Engineer: What stands out on this target is an arginine in a strand, at the edge of a site built mostly from helices. What are we looking at, and what faces that arginine at the start?

Analyst: The target is the Smad FHA domain-containing protein from Tetraselmis sp. GSL018, perhaps only one domain of it. The binder is an 83-residue minibinder that lays two long helices along the target's helices, with an aspartate near that arginine. Structures and outcomes alike are computed; they are plausible, but nothing here is measured.

Engineer: These are the chains we start from.
Target sequence: MGKSQNNQPILRLCVCEGPCSGLEAAKQSAKFLAGRRKNLGFCISDSTISERHAEFSWSGEVYKLKDLGSSNGTFLNGKAVSSGEFVQLSDQDMVRLGLDTLIRVEINPPPSSMDEKTVEEFLQADVELLKQRILRRGDVICQLLRSEASEALQSMDLNGRDAAG
Starting binder: GIRKAVNDNIRDSRKMMRKIVRRLEREIRKASGKERKKNKKLLRALKRELRGIDRFLMAFKRIIFALVSIVDGIRTGKIDPNN

Predicted complex (target, then binder):
């Protein structure tokens, strides 16, 4: 009970798209900010990102994300995050800051005693982790696709009305 | 975009697969006798399972890329979802 409450997993942020594509950070802080400002815990040189754009924090049980009133918004798996409200982060989530920067979230499990496992046990754990990550990334991809499809249909509706001559 | 996310998933998953295989191969080298034979059998079973996972990744890519193409067509006016 208490031991698991004290184990904070490592939060890894991987910029997959945007002017800083390839930028990575590994964090285990209780709280840090992301934004364009250089002294932040996660500094991203993207002009569409606010100086202090978003906050990442550990609640003792989960990582959370909060938009800090950014100019161009924060999106979790394609869905806008309301400014000032915390949303839970999960492994393989995709976070967009501003217009261009897309970040993959990786939440590694806390260290465990792998030295006590048989070959069969650690193999099963490795394969299960692989499967779980594939499925979670697949689910996020589907969420992103749903978001883009909704936007495309809404845009077609507006263009169709404009082009009805 | 989404196509990149799909390709990244495949690349990263294949990297994990290689790490899992290499870890088991190290255990085979450490082991002897019955344990080594058992671990070699596990390696064959692992490779079969990983091939199945890779086939799933390829099938997922085909489906998602087709759907992205449809969405792209709607966005550019080449496809009318009402027809």
């Amino acid at each position: 009970m208490g031991k698991s409450q004290n184990n904070q997993p490592i939060l890894r942020l991987c910029v997959c798209e945007g002017p800083c594509s390839g930028l990575e950070a590994a964090k285990q802080s209780a709280k840090f900010l992301a934004g364009r400002r250089k002294n932040l815990g996660f500094c991203i040189s993207d002009s569409t990102i606010s100086e202090r754009h978003a906050e990442f924090s550990w609640s003792g049980e989960v990582y959370k994300l909060k938009d800090l009133g950014s100019s161009n918004g924060t999106f979790l798996n394609g869905k806008a995050v309301s400014s000032g409200e915390f949303v839970q982060l999960s492994d393989q989530d995709m976070v967009r800051l501003g217009l261009d920067t897309l970040i993959r979230v990786e939440i590694n499990p806390p260290p465990s005693s792998m030295d006590e496992k048989t070959v069969e046990e650690f193999l099963q754990a490795d394969v299960e982790l692989l499967k779980q990550r594939i499925l979670r990334r697949g689910d996020v991809i589907c969420q992103l696709l749903r978001s883009e499809a909704s936007e495309a249909l809404q845009s077609m509706d507006l263009n169709g009305r404009d082009a009805a001559g | 975009g989404i196509r990149k996310a799909v390709n990244d998933n495949i690349r990263d998953s294949r990297k994990m697969m290689r790490k899992i295989v290499r870890r088991l191969e190290r255990e085979i080298r450490k082991a002897s006798g019955k344990e080594r034979k058992k671990n070699k059998k596990l390696l064959r079973a692992l490779k079969r399972e990983l091939r199945g996972i890779d086939r799933f990744l390829m099938a997922f890519k085909r489906i998602i890329f087709a759907l992205v193409s449809i969405v792209d067509g709607i966005r550019t006016g080449k496809i009318d979802p009402n027809n």

Analyst: The arginine is target Arg104. Binder Asp12, on helix 1, forms salt bridges with it and with target Arg137. Further along, greasy binder side chains meet target residues such as Ile134, Ile141 and Leu145.

Engineer: The first step makes three swaps: Arg23 to Ala, Leu57 to Met and Phe60 to Tyr. On helix 1, Arg23 packs against target Phe122 and pairs with Asp126. On helix 2, Leu57 touches target Ile134, and Phe60 covers Gly138, Ile141 and Cys142. What happens?

Analyst: The modelled interface barely changes, so the starting design remains the current lead. Ala23 has no steady partner, while Met57 keeps Ile134. Tyr60 hydrogen-bonds to the backbone of target Gly138 but loses Ile141. A new polar contact may offset some lost packing, though the trio can't be separated.

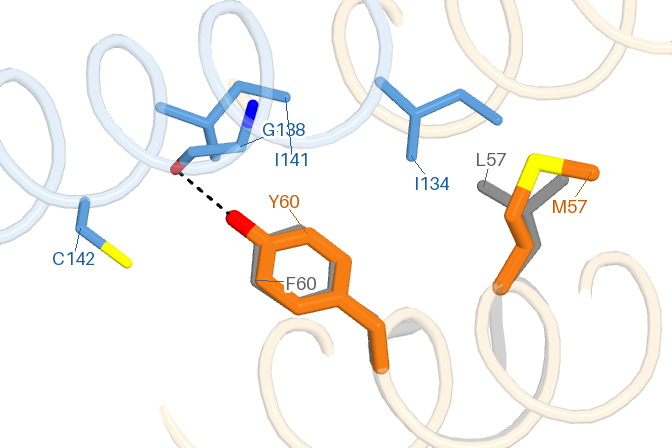
Close-up of Phe60 to Tyr and Leu57 to Met, with the old side chains gray, the new ones orange, and target residues Ile134, Gly138, Ile141 and Cys142 blue. Throughout, dashed lines are the polar contacts of just the one model drawn; the text goes by what most predictions agree on, which may be fewer bonds.

Engineer: Next, Arg23 to Ile alone. That removes the charge facing target Asp126 but leaves a bulky, greasy side chain near Phe122. Does it matter?

Analyst: Little difference is expected, and the lead stays put. Ile23 only grazes Asp126 and no longer packs on Phe122. Since the salt bridge goes without a visible penalty, it probably contributes little in this model.

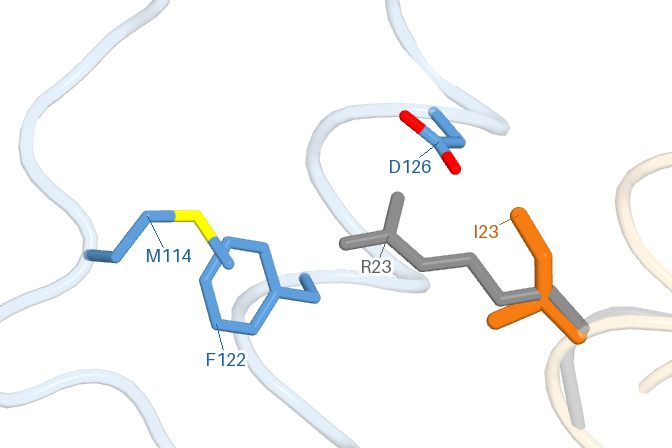
Close-up of Arg23 to Ile beside target residues Met114, Phe122 and Asp126.

Engineer: Now Asp12 to Gln, Arg23 to Lys and Leu57 to Ile together. Asp12 has its two arginine salt bridges, Arg23 its contacts with target Phe122 and Asp126, and Leu57 its packing on Ile134.

Analyst: Again the prediction is close to level, and the starting design is kept. Gln12 still lies against target Arg104 and Arg137, but without the salt bridges. Lys23 keeps the pairing with Asp126, and Ile57 stays on Ile134. Binder Asn9 and Ser13 also gain hydrogen bonds to Arg137, which may compensate for the charge lost at position 12.

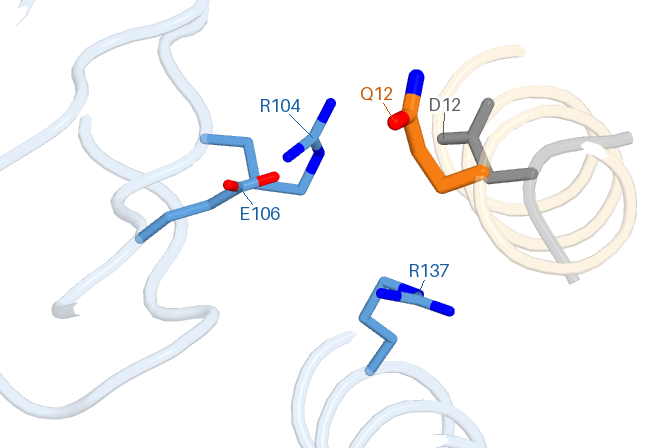
Close-up of Asp12 to Gln with target residues Arg104, Glu106 and Arg137.

Engineer: This step swaps Lys4 to Leu, Asp8 to Gly and Pro81 to Val. Near the start of helix 1, Lys4 hydrogen-bonds to the backbone of target Cys16, and Asp8 lies loosely near Arg104 and Arg137. Pro81, in the tail, packs on target Leu153 and Met156.

Analyst: The modelled interface holds steady, with no change of lead. Leu4 now packs on target Glu17, Gly8 touches nothing steadily, and Val81 only brushes Met156. Asp12 loses its link to Arg137, while Asn9 and Ser13 gain hydrogen bonds there. Those shifts may balance, but the contacts don't settle it.

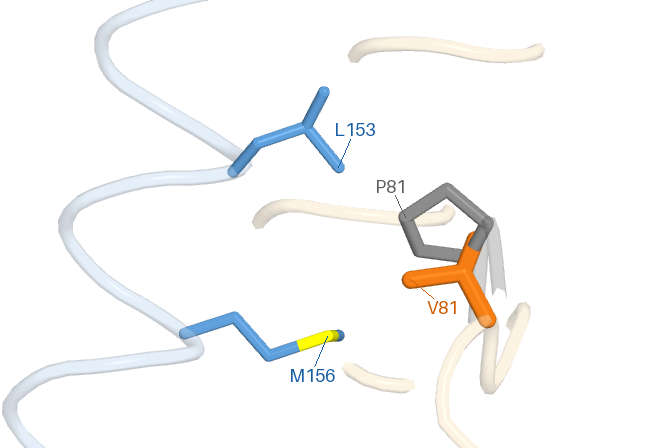
Close-up of Pro81 to Val near target residues Leu153 and Met156.

Engineer: Leu24 to Gly is a drastic trim in the middle of helix 1. Leu24 packs on target Leu123. What does removing the whole side chain do?

Analyst: Surprisingly little, by the predictions, and the lead is unchanged. Gly24 hardly meets Leu123, but binder Arg23 now packs there and Leu42 reaches target Val119. Neighbors may be covering part of the gap.

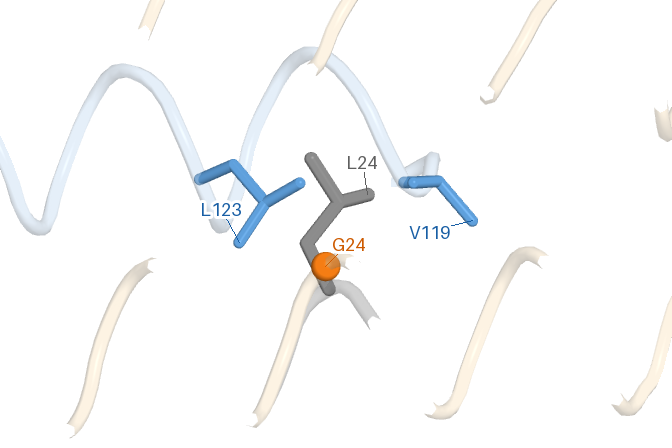
Close-up of Leu24 to Gly with target residues Val119 and Leu123.

Engineer: Then Ile2 to Val, Ile20 to Leu and Phe56 to Tyr. Ile2 packs on target Leu144, Leu145 and Glu148; Ile20 on Asp126 and Leu130; Phe56, on helix 2, on Ile134.

Analyst: This trio is expected to help, and all three swaps are carried forward. Val2 keeps the two leucines but lets go of Glu148. Leu20 trades Leu130 for Val127, and Tyr56 holds Ile134. The contacts don't explain the gain, and no single swap can claim it.

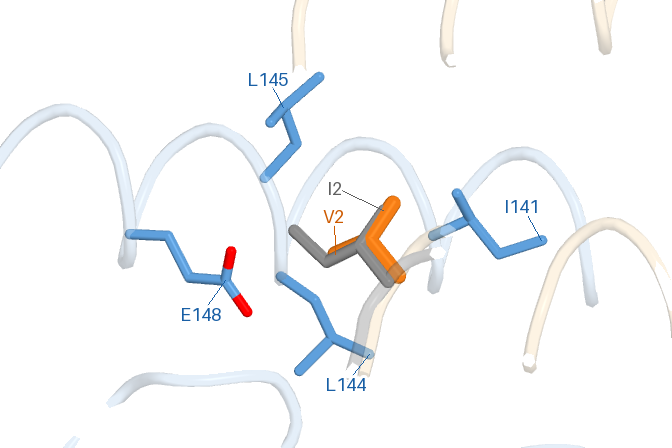
Close-up of Ile2 to Val with target residues Ile141, Leu144, Leu145 and Glu148.

Engineer: From that new lead, Leu20 to Lys and Tyr56 to Phe. Leu20 rests on target Asp126 and Val127, Tyr56 on Ile134. Does a positive charge suit the spot beside Asp126?

Analyst: It fits, but brings no predicted advantage, so Leu20 and Tyr56 stay. Lys20 forms a salt bridge with Asp126 and packs on Leu130, while binder Arg23 gives up its own salt bridge with Asp126. One positive charge may simply be replacing another. Phe56 remains on Ile134.

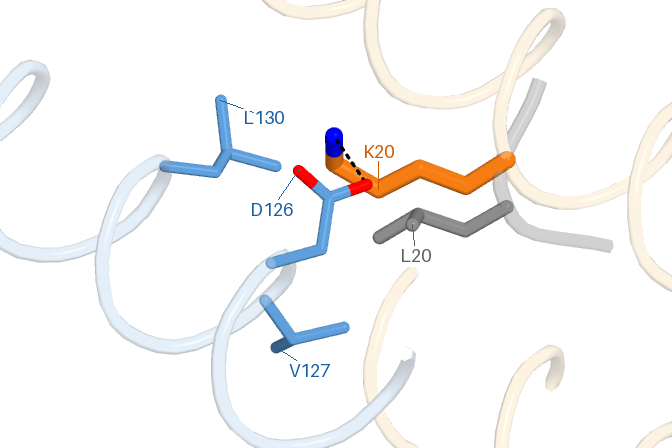
Close-up of Leu20 to Lys with target residues Asp126, Val127 and Leu130.

Engineer: Val68 to Leu, on helix 2. Val68 barely reaches target Leu145. Is more grease useful?

Analyst: The modelled interface stays about where it was, and so does the lead. Leu68 does pack on Leu145, as its greater size would suggest, yet the extra contact earns nothing clear.

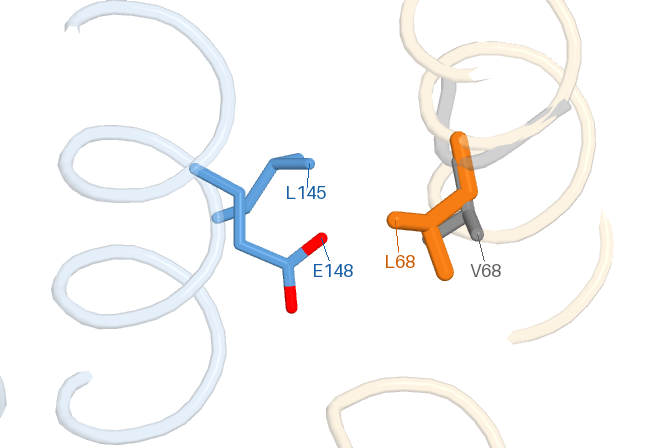
Close-up of Val68 to Leu with target residues Leu145 and Glu148.

Engineer: Two more on helix 2: Leu42 to Gln and Ile53 to Val. Leu42 packs on target Glu120, and Ile53 on Lys131.

Analyst: Here the modelled interface improves, and both swaps join the current lead. Gln42 lies loosely by target Val119 and Glu120, while Val53 lightly touches Lys131 and Ile134. Both old side chains were greasy ones set against charged residues, so less grease there may be cheaper. The pair is never split, so the credit is shared.

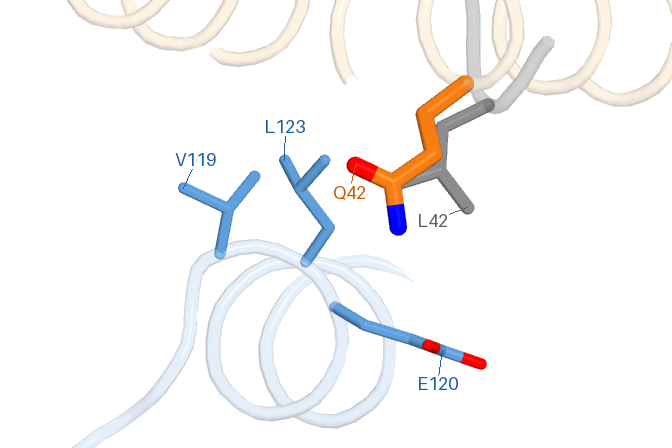
Close-up of Leu42 to Gln with target residues Val119, Glu120 and Leu123.

Engineer: Asp80 to Met, in the tail. Asp80 has no steady target contact. Can a larger, greasy side chain find one?

Analyst: It finds target Met156, and binder Ile74 reaches that residue too. Even so, the predicted effect is negligible and Asp80 is retained. Contact at this edge seems to count for little.

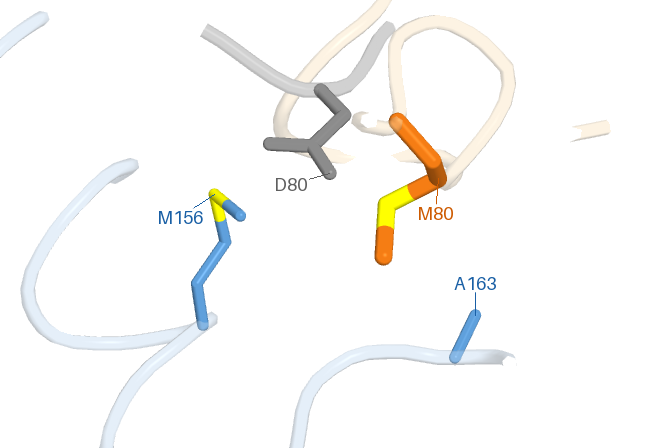
Close-up of Asp80 to Met with target residues Met156 and Ala163.

Engineer: Back to helix 1 with Leu20 to Ile, plus Val68 to Ala on helix 2. Leu20 packs on target Asp126 and Val127; Val68 just grazes Leu145.

Analyst: No real shift is predicted, and the lead keeps Leu20 and Val68. Ile20 touches Asp126, Val127 and Leu130, and Ala68 still grazes Leu145. Similar greasy shapes appear interchangeable at position 20.

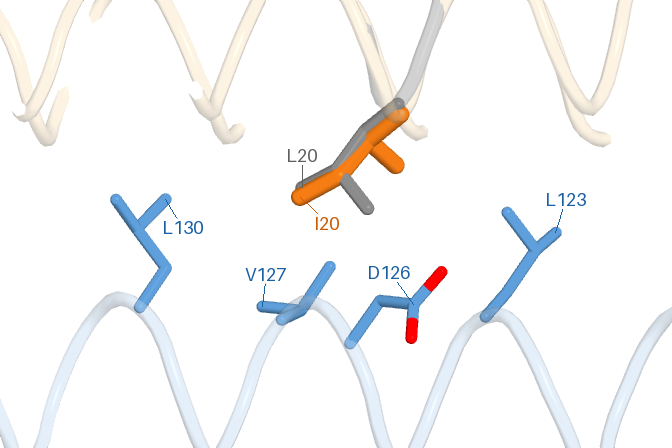
Close-up of Leu20 to Ile with target residues Leu123, Asp126, Val127 and Leu130.

Engineer: And Leu20 to Val by itself, a smaller side chain in the same place against target Asp126 and Val127?

Analyst: Much the same result: the modelled interface is essentially level, and Leu20 stays. Val20 keeps Asp126 but loses Val127, in line with its smaller size. Binder Met16 picks up target Leu129, while Tyr56 drops Leu135.

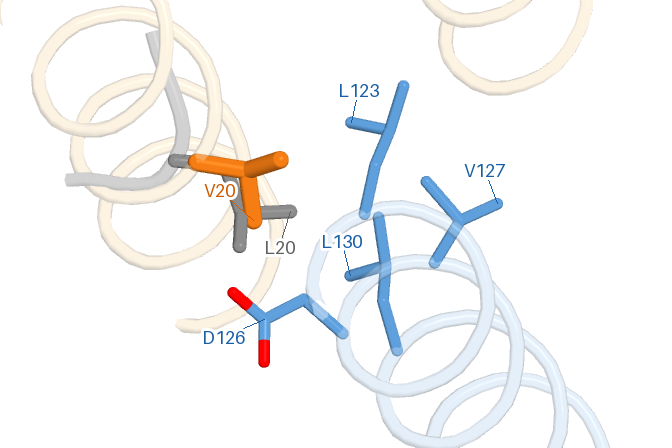
Close-up of Leu20 to Val with target residues Leu123, Asp126, Val127 and Leu130.

Engineer: Asp8 to Gln and Leu24 to Met come together. Asp8 sits loosely near target Arg104 and Arg137, and Leu24 packs on Leu123.

Analyst: The modelled interface deteriorates, so both swaps are dropped. On contacts alone that is puzzling: Gln8 hydrogen-bonds to Arg104, and Met24 spreads over target Val119, Phe122 and Leu123. Leu20 does lose Asp126, but that hardly accounts for the decline.

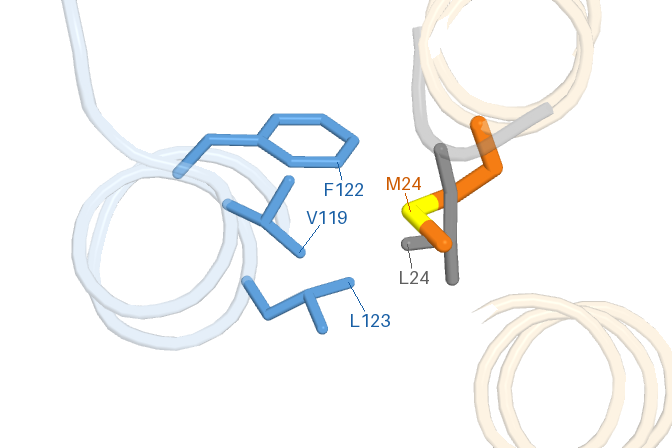
Close-up of Leu24 to Met with target residues Val119, Phe122 and Leu123.

Engineer: Ser13 to Asp and Val71 to Ile. Ser13 packs on target Ile134, near Arg137. Val71, on helix 2, packs on Glu148 and Ala149.

Analyst: Together they are expected to hurt, and the lead stands. Asp13 gains a salt bridge with Arg137, and Ile71 holds the same two residues as before. Elsewhere, binder Val2 loses Leu144 and Ala5 loses Ile141. That lost greasy contact may outweigh the added charge pairing, but the swaps aren't tested apart.

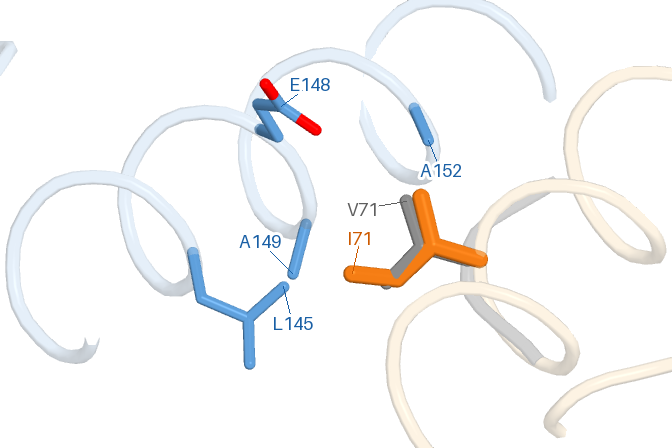
Close-up of Val71 to Ile with target residues Leu145, Glu148, Ala149 and Ala152.

Engineer: Met16 to Phe, Arg23 to Met and Tyr56 to Phe. In the current lead, Met16 packs on target Leu130, Arg23 on Phe122, and Tyr56 on Ile134 and Leu135.

Analyst: Worse, according to the model, and none is kept. Phe16 meets Asp126, Leu129 and Leu130, and Met23 covers Phe122 and Leu123, while Phe56 keeps only Ile134. Binder Arg11 also ends up near target Arg104, where like charges repel. That may contribute, but the contacts don't identify a culprit.

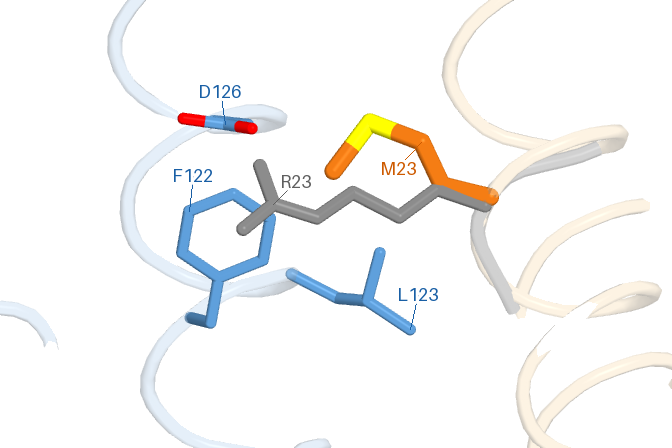
Close-up of Arg23 to Met with target residues Phe122, Leu123 and Asp126.

Engineer: One swap on helix 1: Asn9 to Leu. Asn9 is polar and packs on target Arg137, with isoleucines close by.

Analyst: The modelled interface improves, and Leu9 enters the lead. It still packs on Arg137 and now reaches target Ile134 and Ile141 as well. A greasy side chain likely suits those isoleucines better than a polar one, and because the swap is alone, the predicted gain belongs to it.

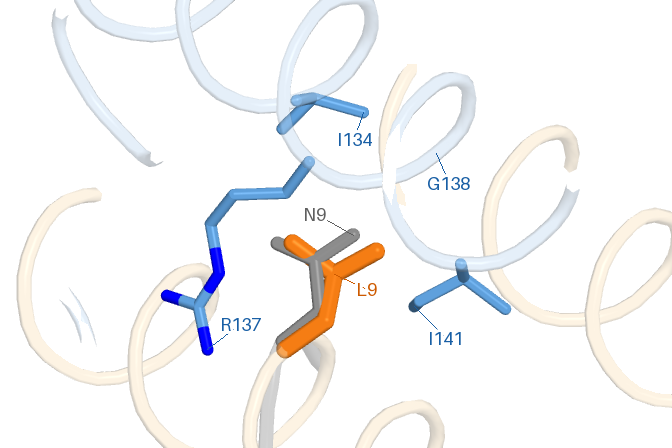
Close-up of Asn9 to Leu with target residues Ile134, Arg137, Gly138 and Ile141.

Engineer: On helix 2, Gln42 to His and Arg75 to Asn. Gln42 loosely touches target Val119 and Glu120; Arg75 forms a salt bridge with Glu148.

Analyst: The prediction is a near tie, so Gln42 and Arg75 remain. His42 hydrogen-bonds to Glu120 and packs on it and Leu123, whereas Asn75 barely meets Ala152. Contacts gained at one end may offset the salt bridge lost at the other.

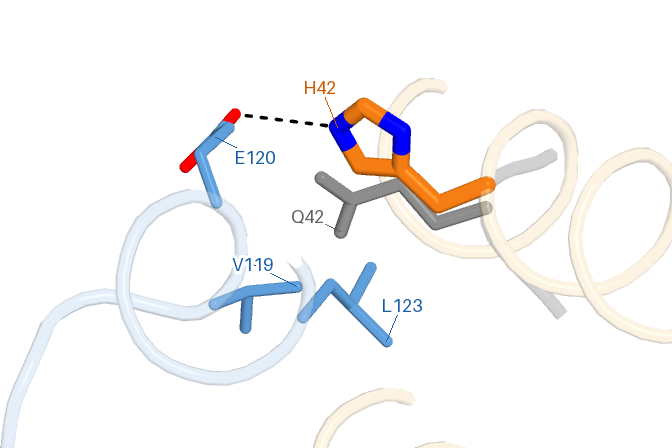
Close-up of Gln42 to His with target residues Val119, Glu120 and Leu123.

Engineer: Which sequence is the overall best, and how does it differ from the start?

Analyst: It is the lead carrying Val2, Leu9, Leu20, Gln42, Val53 and Tyr56. It is predicted to be far better than the starting design, with a confidently modelled interface, though whether it really binds is unknown.
Final binder: GVRKAVNDLIRDSRKMMRKLVRRLEREIRKASGKERKKNKKQLRALKRELRGVDRYLMAFKRIIFALVSIVDGIRTGKIDPNN

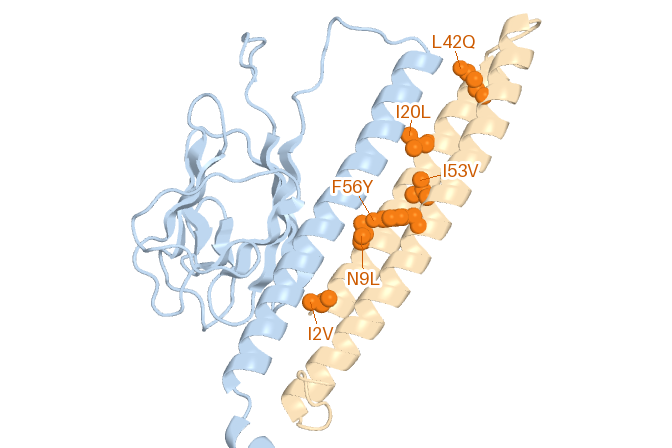
The whole final complex, with the target pale blue, the binder pale orange, and the side chains that differ from the start shown as orange spheres.

Engineer: So what does this target want from a binder?

Analyst: The predictions favor a greasy stripe along both helices. Leu9 is the clearest lesson: it sits on target Ile134, Arg137 and Ile141, and its gain is isolated. Val2, Ala5, Val6, Phe60, Ile64 and Leu67 extend that stripe over Ile141, Leu144 and Leu145. Near the arginines, Asp12 offers a matching negative charge, though Gln12 comes out level in a mixed step.

Engineer: Where is there freedom, and what should be avoided?

Analyst: Position 20 accepts Leu, Ile, Val or Lys with little predicted change. Arg23 can become Ile at no clear cost, so its salt bridge looks dispensable. Beside target Glu120 and Lys131, the predictions favor Gln42 and Val53 as a pair over bulkier grease. Avoid treating extra contacts as a guaranteed gain: the pairs Gln8 with Met24 and Asp13 with Ile71, and the trio Phe16, Met23 and Phe56, all add some yet are expected to hurt, with the responsible swap unresolved in each.